Client: What are the two sequences?

Consultant: The target is a HicB family protein from the Patescibacteria group: MKQQFTAVYKKSGKCYLGWVEELSGVNTQGRTLDETRKNLEEALGLVLEVNRVISRKDAGVRALREPLSILIPA

The starting design is a 90-residue minibinder: EERVTSIELASPRLAPRDKEAAKAVLDAIEEAVRSLLSSNKDAVASVERSPIRVERDEGVEEYSAFITVRVQAEPDEALRFLRELKEELQ

Modelled complex:
């Protein structure tokens, strides 16, 4: 199941700002909406991957890891 | 000044197995960031690391720490920084 996040885009002067409502630390901008969307998608993916790498270095072989899925009402 | 991407990596709470492991993880992350900054002068990043906390409960020592990395750079450079950081830490 794909993780679902909510992207927000806002025009600011000659640029577009983009961020993810569910994560406070993923922000980007671009000259067009399409550029901003592409940048935000890649930034979100990389942030998630880096955090996973960091977590796995720390927890080692002593931690239980399991998928967690939740249902979010539409 | 303009077209700055702000990306913040806030690690989950780290629970290393001992004090040396805690220091090693924090040092590795900080060193990777510093190394990437020296090779990418268009990026600005900061690293904030917590002290390694030790709590003793019934003779068992529990360790915790966290680290935050913030990157501000043009989108292409910020994404490159993140890709390289991932590779360095793997």
């Amino acid at each position: 199941m794909k993780q679902q996040f909510t992207a927000v885009y806002k025009k600011s002067g000659k640029c577009y700002l983009g961020w993810v409502e569910e994560l406070s630390g993923v922000n980007t901008q671009g000259r067009t909406l399409d550029e901003t969307r592409k940048n935000l998608e890649e930034a979100l993916g990389l942030v998630l991957e880096v955090n996973r790498v960091i977590s796995r270095k720390d927890a080692g072989v002593r931690a239980l890891r399991e998928p967690l899925s939740i249902l979010i009402p539409a | 000044e303009e077209r700055v991407t702000s990306i913040e990596l806030a690690s989950p709470r780290l629970a290393p197995r001992d004090k040396e492991a805690a220091k090693a993880v924090l040092d590795a992350i900080e060193e990777a960031v510093r190394s990437l900054l020296s090779s990418n002068k268009d990026a600005v990043a900061s690293v904030e690391r917590s002290p390694i906390r030790v709590e003793r409960d019934e003779g068992v020592e529990e360790y915790s720490a966290f680290i935050t990395v913030r990157v501000q750079a043009e989108p292409d450079e910020a994404l490159r920084f993140l890709r390289e950081l991932k590779e360095e830490l793997q």

Client: What does the site look like?

Consultant: The binder's first strand pairs with the backbone of target Gly25 and Asn27. Its second helix lies along the target helix bearing Glu42, Ala43, Leu46 and Glu49, and its second strand reaches the target loop at Asp58. All structures and outcomes here are computed, with a model's interface score standing in for binding measurements. Each step modifies the incumbent, the best design so far.

Client: What happens with Ser6Ala, Leu14Tyr and Leu89Ala?

Consultant: Ser6 pairs with target Asn27, Leu14 touches target Asp58, and Leu89 rests on target Ile54 and Lys57. The variant is far inferior by the score, with no reliable pose. Shortening Leu89 may sacrifice hydrophobic contact, but the three effects cannot be separated.

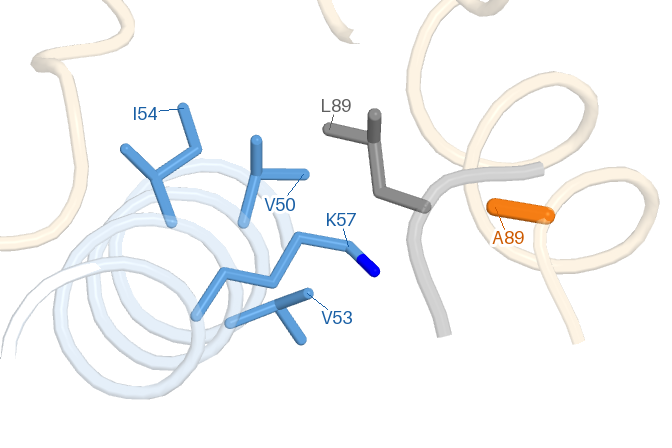
Leu89Ala overlaid on the incumbent's pose near target Ile54 and Lys57, with the old side chain gray, the new one orange and target residues blue. Each close-up shows one of several predicted models, with close polar atoms joined by dashes; the text goes by what most predictions agree on, which may be fewer bonds.

Client: And Thr5Met, Leu9Val and Glu62Ile?

Consultant: Thr5 touches and hydrogen-bonds to target Thr28, Leu9 meets target Val47 and Val50, and Glu62 has no steady partner. This combination outperforms in silico and becomes the incumbent. Met5 keeps the Thr28 contact without the hydrogen bond, Val9 keeps Val50, and Ile62 stays off the interface. Binder Ile7 gains target Val26, while Pro12 loses target Ser55. Valine's preference for strands may help, though no substitution is isolated.

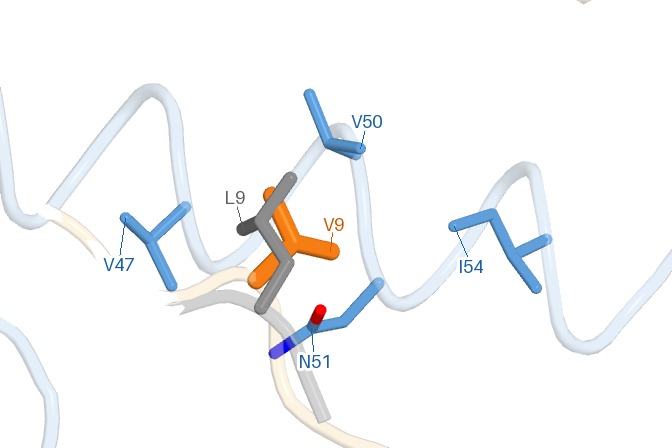
Leu9Val beside target Val47, Val50, Asn51 and Ile54.

Client: What about Glu8Leu, Val9Phe and Pro75Tyr?

Consultant: Glu8 pairs with target Gly25, Val9 touches target Val50, and Pro75 grazes target Gln29 and Asn39. Together they underperform badly in silico, and the complex is no longer modelled with confidence. Two large rings arrive at once, so crowding is plausible.

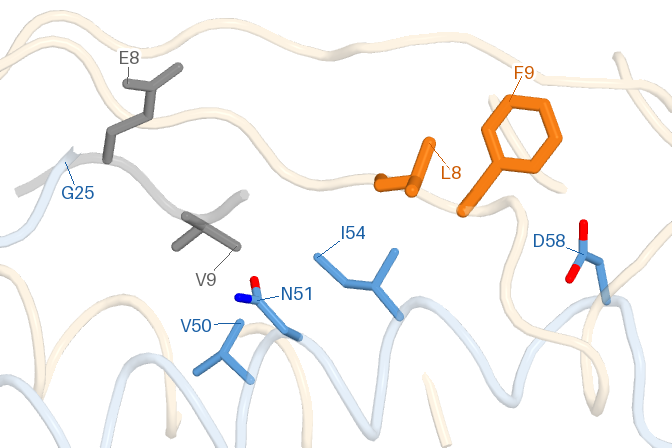
Glu8Leu and Val9Phe overlaid on the incumbent's pose near target Gly25, Val50 and Ile54.

Client: How does Leu82Val fare?

Consultant: Leu82, on the second helix, presses against target Leu46. By the score, valine is much inferior, and no dependable pose emerges. Being shorter and less suited to helices, it probably cannot maintain that contact, so hydrophobicity alone seems insufficient.

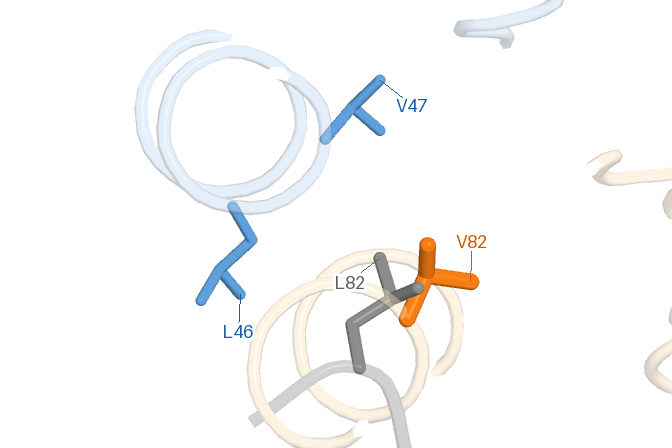
Leu82Val overlaid on the incumbent's pose near target Leu46 and Val47.

Client: And Leu79His?

Consultant: Leu79 nestles against target Glu42, Ala43 and Leu46. Histidine underperforms by a wide margin in silico, leaving the docking uncertain. A flat, polar ring likely fits poorly on the nonpolar surface that leucine covers.

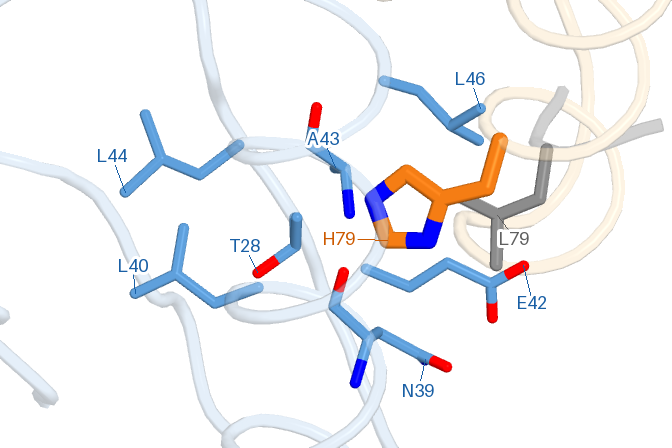
Leu79His overlaid on the incumbent's pose near target Glu42, Ala43 and Leu46.

Client: What do Ala15Arg, Arg17Leu and Arg83Glu do?

Consultant: Ala15 and Arg17 only brush target Asp58 and Val61, respectively. Arg83 forms a salt bridge with target Glu42 and lies on Leu46. The result is far inferior by the score and lacks a trustworthy pose. Glu83 would replace attraction to Glu42 with repulsion, though its companions may contribute too.

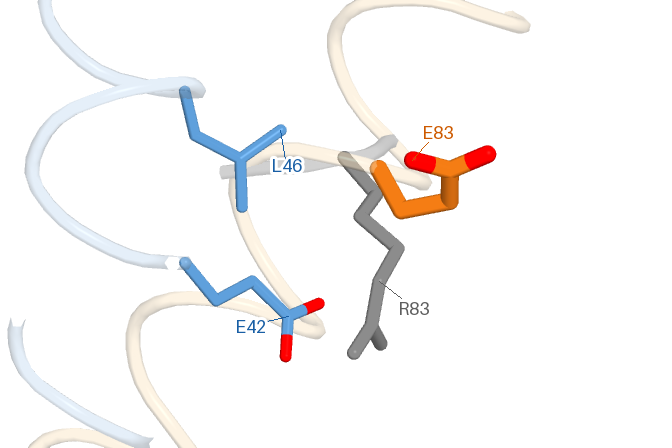
Arg83Glu overlaid on the incumbent's pose near target Glu42 and Leu46.

Client: How about Ile7Tyr with Val9Ala?

Consultant: These first-strand residues touch target Val26 and Val50, respectively. In silico the pair underperforms heavily, and its placement is unreliable. Tyrosine may overfill one space while alanine underfills the other; either could unsettle the strand.

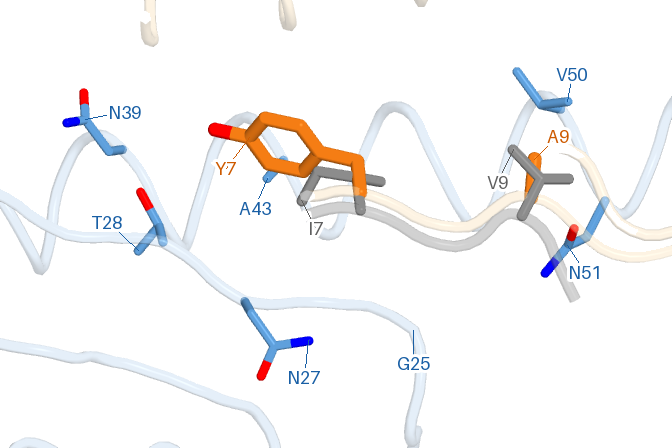
Ile7Tyr and Val9Ala with target Gly25, Asn27, Ala43 and Val50.

Client: And Glu8Arg, Leu79Asn and Lys86Glu?

Consultant: Glu8 pairs with target Gly25, and Leu79 covers target Glu42, Ala43 and Leu46. Lys86 touches target Val50 and forms a salt bridge with Glu49. The score rates this variant greatly inferior, and no pose is convincing. Asn79 would put a polar group on a greasy patch, and Glu86 would face a like charge, so there are at least two suspects.

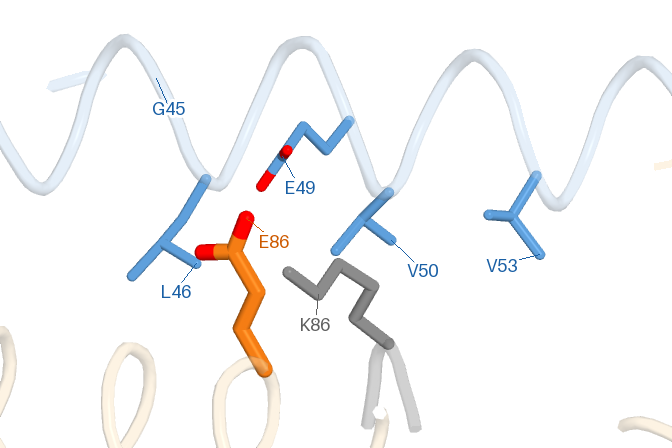
Lys86Glu overlaid on the incumbent's pose near target Leu46, Glu49 and Val50.

Client: What comes of Leu89Asp?

Consultant: Leu89 contacts target Ile54 and Lys57, and also makes a backbone hydrogen bond with the latter. Aspartate underperforms severely in silico, without a credible pose. Despite the nearby positive charge, this position apparently wants a sizeable nonpolar side chain, which also fits the earlier result involving alanine.

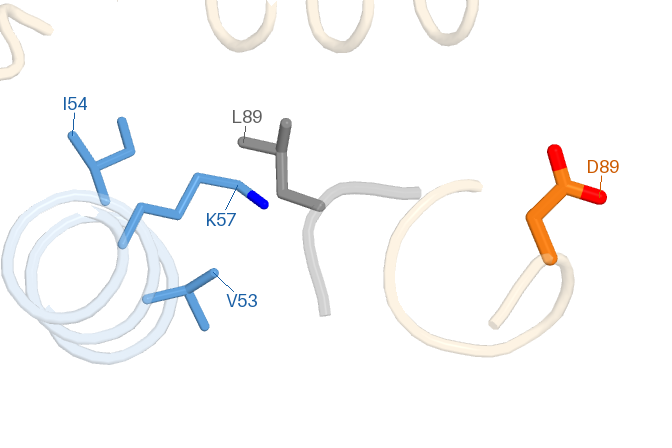
Leu89Asp overlaid on the incumbent's pose near target Val53, Ile54 and Lys57.

Client: What about Leu79Val and Gln90Arg?

Consultant: Leu79 sits on target Glu42, Ala43 and Leu46, and the terminal Gln90 on target Val53. This pair is far inferior by the score, and the binder's position becomes uncertain. Valine may lack leucine's reach, but Arg90 cannot be cleared.

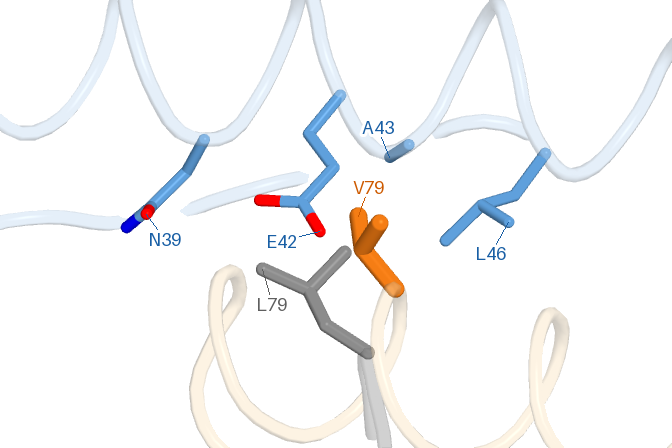
Leu79Val overlaid on the incumbent's pose near target Glu42, Ala43 and Leu46.

Client: And Ile7Val?

Consultant: Ile7 leans on target Val26. Valine is superior by the score and joins the incumbent. It contacts target Val47 instead, binder Val4 gains backbone pairing with target Gln29, and Met5 adds target Asn39 and Ala43. Removing one methyl group seems to let the strand settle more fully against the target, consistent with the suspicion that tyrosine is too large here.

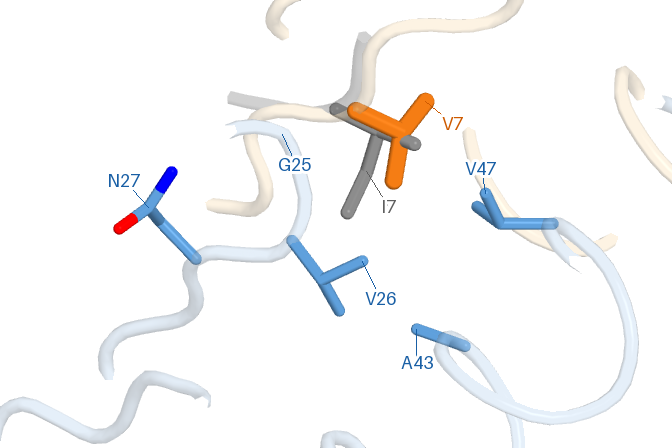
Ile7Val with target Val26, Ala43 and Val47.

Client: How do Met5Leu, Glu8Thr and Leu79Gln compare?

Consultant: Met5 now spans target Thr28, Asn39 and Ala43, while Glu8 still pairs with target Gly25 and Leu79 covers Glu42, Ala43 and Leu46 on the target helix. The trio strongly underperforms in silico and yields no reliable complex. Polar Gln79 is a likely liability, and branched leucine may not fit where flexible methionine does.

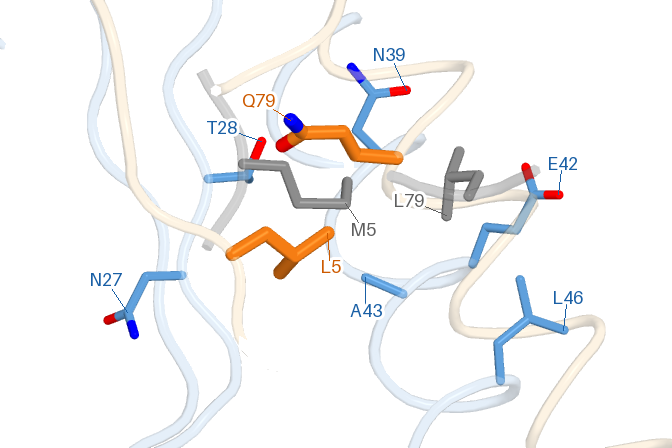
Met5Leu and Leu79Gln overlaid on the incumbent's pose near target Thr28, Asn39, Ala43 and Leu46.

Client: What happens with Glu2His and Pro16Ala?

Consultant: Glu2 makes a backbone hydrogen bond with target Gln29, and Pro16, in the second strand, has no lasting contact. The variant outperforms the incumbent in silico and replaces it. His2 only grazes Gln29, and Ala16 only grazes target Val61. Binder Arg17 gains contact with Val61, while binder Ile29 loses target Ile54. Replacing proline may relax the strand beside the target loop, but the pair shares the credit.

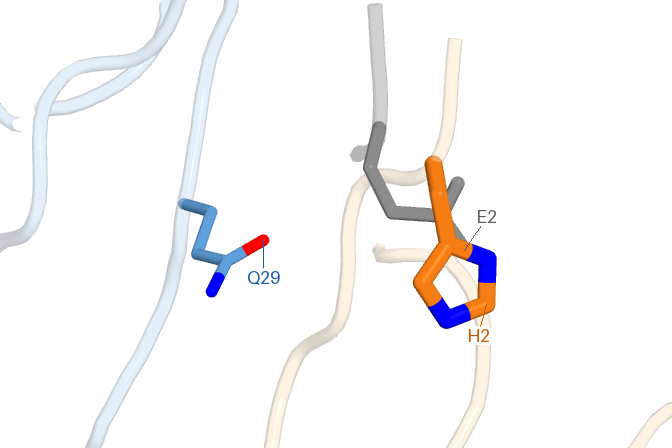
Glu2His beside target Gln29.

Client: And Ala15Ser with Leu79Pro?

Consultant: Ala15 lightly touches target Asp58 and Val61, and Leu79 retains target Glu42, Ala43 and Leu46. The score puts this variant far below the incumbent, with no secure pose. Proline lacks the backbone NH that a helix uses, so it could distort the helix as well as remove leucine's contacts. Serine's share is unknown.

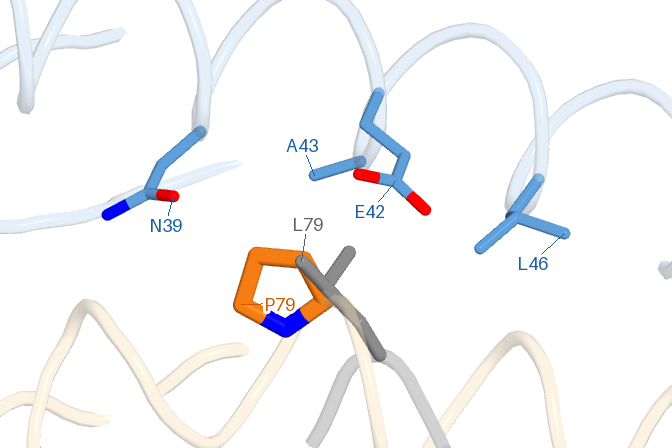
Leu79Pro overlaid on the incumbent's pose near target Glu42, Ala43 and Leu46.

Client: What about His2Pro, Arg3Leu and Val4Gln?

Consultant: His2 skims target Gln29, Arg3 touches target Gly30 and forms a salt bridge with Glu35, and Val4 pairs with Gln29. The new design is superior by the score, so all three carry forward. Pro2 and Gln4 keep their predecessors' contacts. Leu3 gives up the salt bridge but lies along target Gln29, Gly30 and Arg31, while Leu89 loses its contact with target Ile54. Broader packing and removal of a positive charge near Arg31 may explain the gain, although Leu3 is not tested alone.

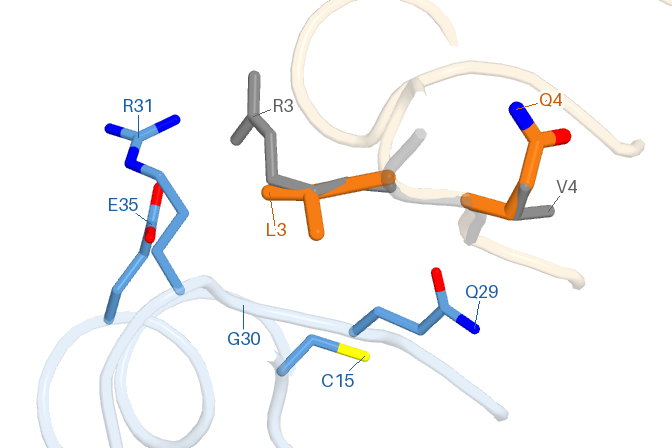
Arg3Leu and Val4Gln with target Gln29, Gly30, Arg31 and Glu35.

Client: How do Glu8Gln, Leu79Phe and Arg83Phe fare?

Consultant: Glu8 pairs with target Gly25, while Leu79 and Arg83 both engage target Glu42 and Leu46. They underperform by a large margin in silico, and no firm pose results. Two rings a helical turn apart may crowd the interface, and phenylalanine cannot make the salt bridge.

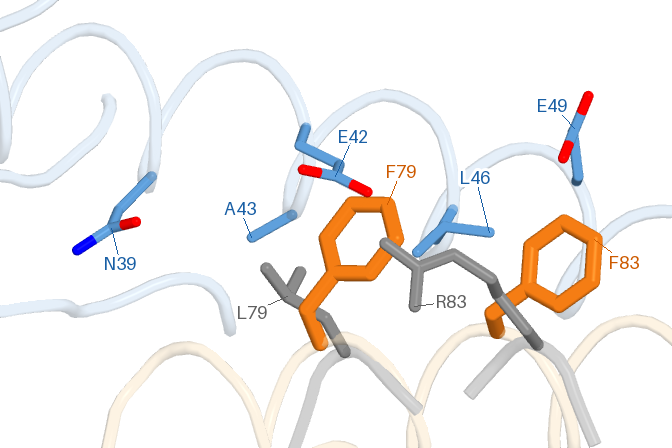
Leu79Phe and Arg83Phe overlaid on the incumbent's pose near target Glu42, Ala43 and Leu46.

Client: And Ser11Val, Arg17Ser and Val25Ile?

Consultant: Ser11 touches target Ile54, and binder Val25 touches target Lys57. Arg17 pairs with target Ala59 and rests on Gly60 and Val61. The variant is about level by the score, so the incumbent stays. Val11 adds target Ser55, Ile25 keeps Lys57, and Ser17 keeps the pairing, trading Val61 for a hydrogen bond to Gly60's backbone. Leu89 regains Ile54, but Val9 loses it and Ala15 loses Val61. Gains and losses appear to cancel.

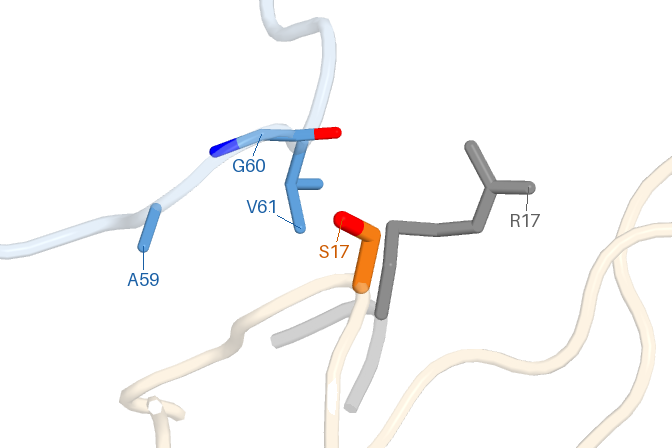
Arg17Ser with target Ala59, Gly60 and Val61.

Client: What if Ser11Val and Arg17Ser come with Ala10Asp?

Consultant: Ala10 makes a backbone hydrogen bond with target Asn51, while Ser11 meets target Ile54 and Arg17 holds the target loop. This version is far inferior by the score. Asp10 hardly reaches Asn51, Val11 keeps Ile54, and Ser17 has no steady contact; the shifts at Val9, Ala15 and Leu89 recur. The comparison points to Asp10, perhaps because aspartate suits strands poorly, though the absence of Ile25 could also matter.

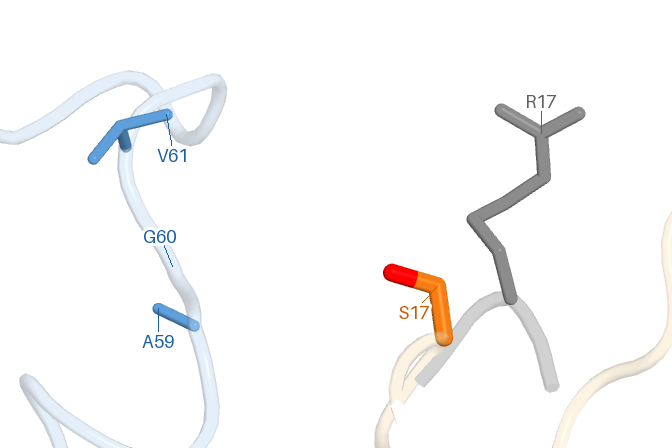
Arg17Ser shown with target Ala59, Gly60 and Val61.

Client: What does Arg83Tyr do?

Consultant: Arg83 bridges to target Glu42 and lies against Leu46. Tyrosine underperforms sharply in silico, with no dependable pose. Like glutamate and phenylalanine here, it lacks a positive charge, and this single substitution suggests that a ring cannot replace arginine's charge and flexible reach.

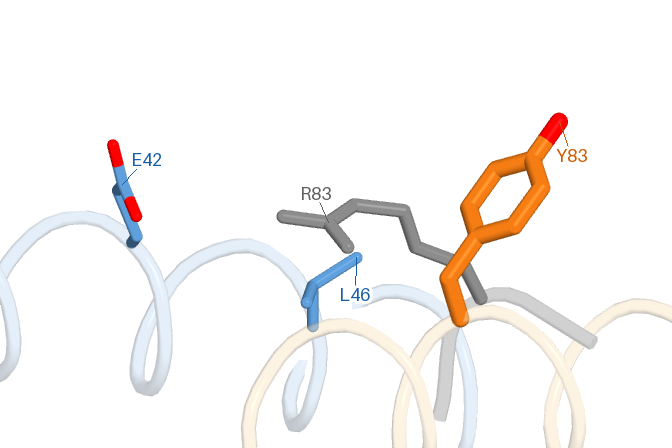
Arg83Tyr overlaid on the incumbent's pose near target Glu42 and Leu46.

Client: Which design is best overall?

Consultant: It is the incumbent carrying Glu2Pro, Arg3Leu, Val4Gln, Thr5Met, Ile7Val, Leu9Val, Pro16Ala and Glu62Ile. It is far superior to the start by the score, and its interface is predicted with confidence: EPLQMSVEVASPRLAARDKEAAKAVLDAIEEAVRSLLSSNKDAVASVERSPIRVERDEGVEIYSAFITVRVQAEPDEALRFLRELKEELQ

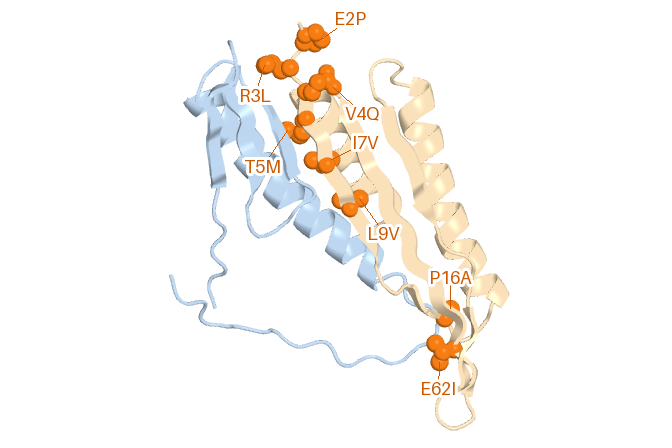
The whole final complex, with the target pale blue, the binder pale orange and side chains that differ from the start as orange spheres.

Client: So what does this target want from a binder?

Consultant: The predictions favor backbone pairing in two places: binder positions 4, 6 and 8 with target Gln29, Asn27 and Gly25, and positions 15 and 17 with target Ala59. Around the first strand they favor nonpolar side chains of moderate size: Leu3 along target Gln29 to Arg31, Met5 reaching target Ala43, and valines at 7 and 9 against target Val47, with Val9 also meeting Val50 and Ile54. Of these, only Val7 is shown to help alone.

On the second helix, they favor leucines at 79 and 82 against target Leu46, and at 89 near target Lys57. Long, positive side chains at 83 and 86 complement target Glu42 and Glu49.

Single substitutions argue against histidine at 79, valine at 82, tyrosine at 83 and aspartate at 89. Combined substitutions more tentatively warn against other replacements of Leu79, rings at 7 or 9, aspartate at 10, and negative charges facing the target's glutamates.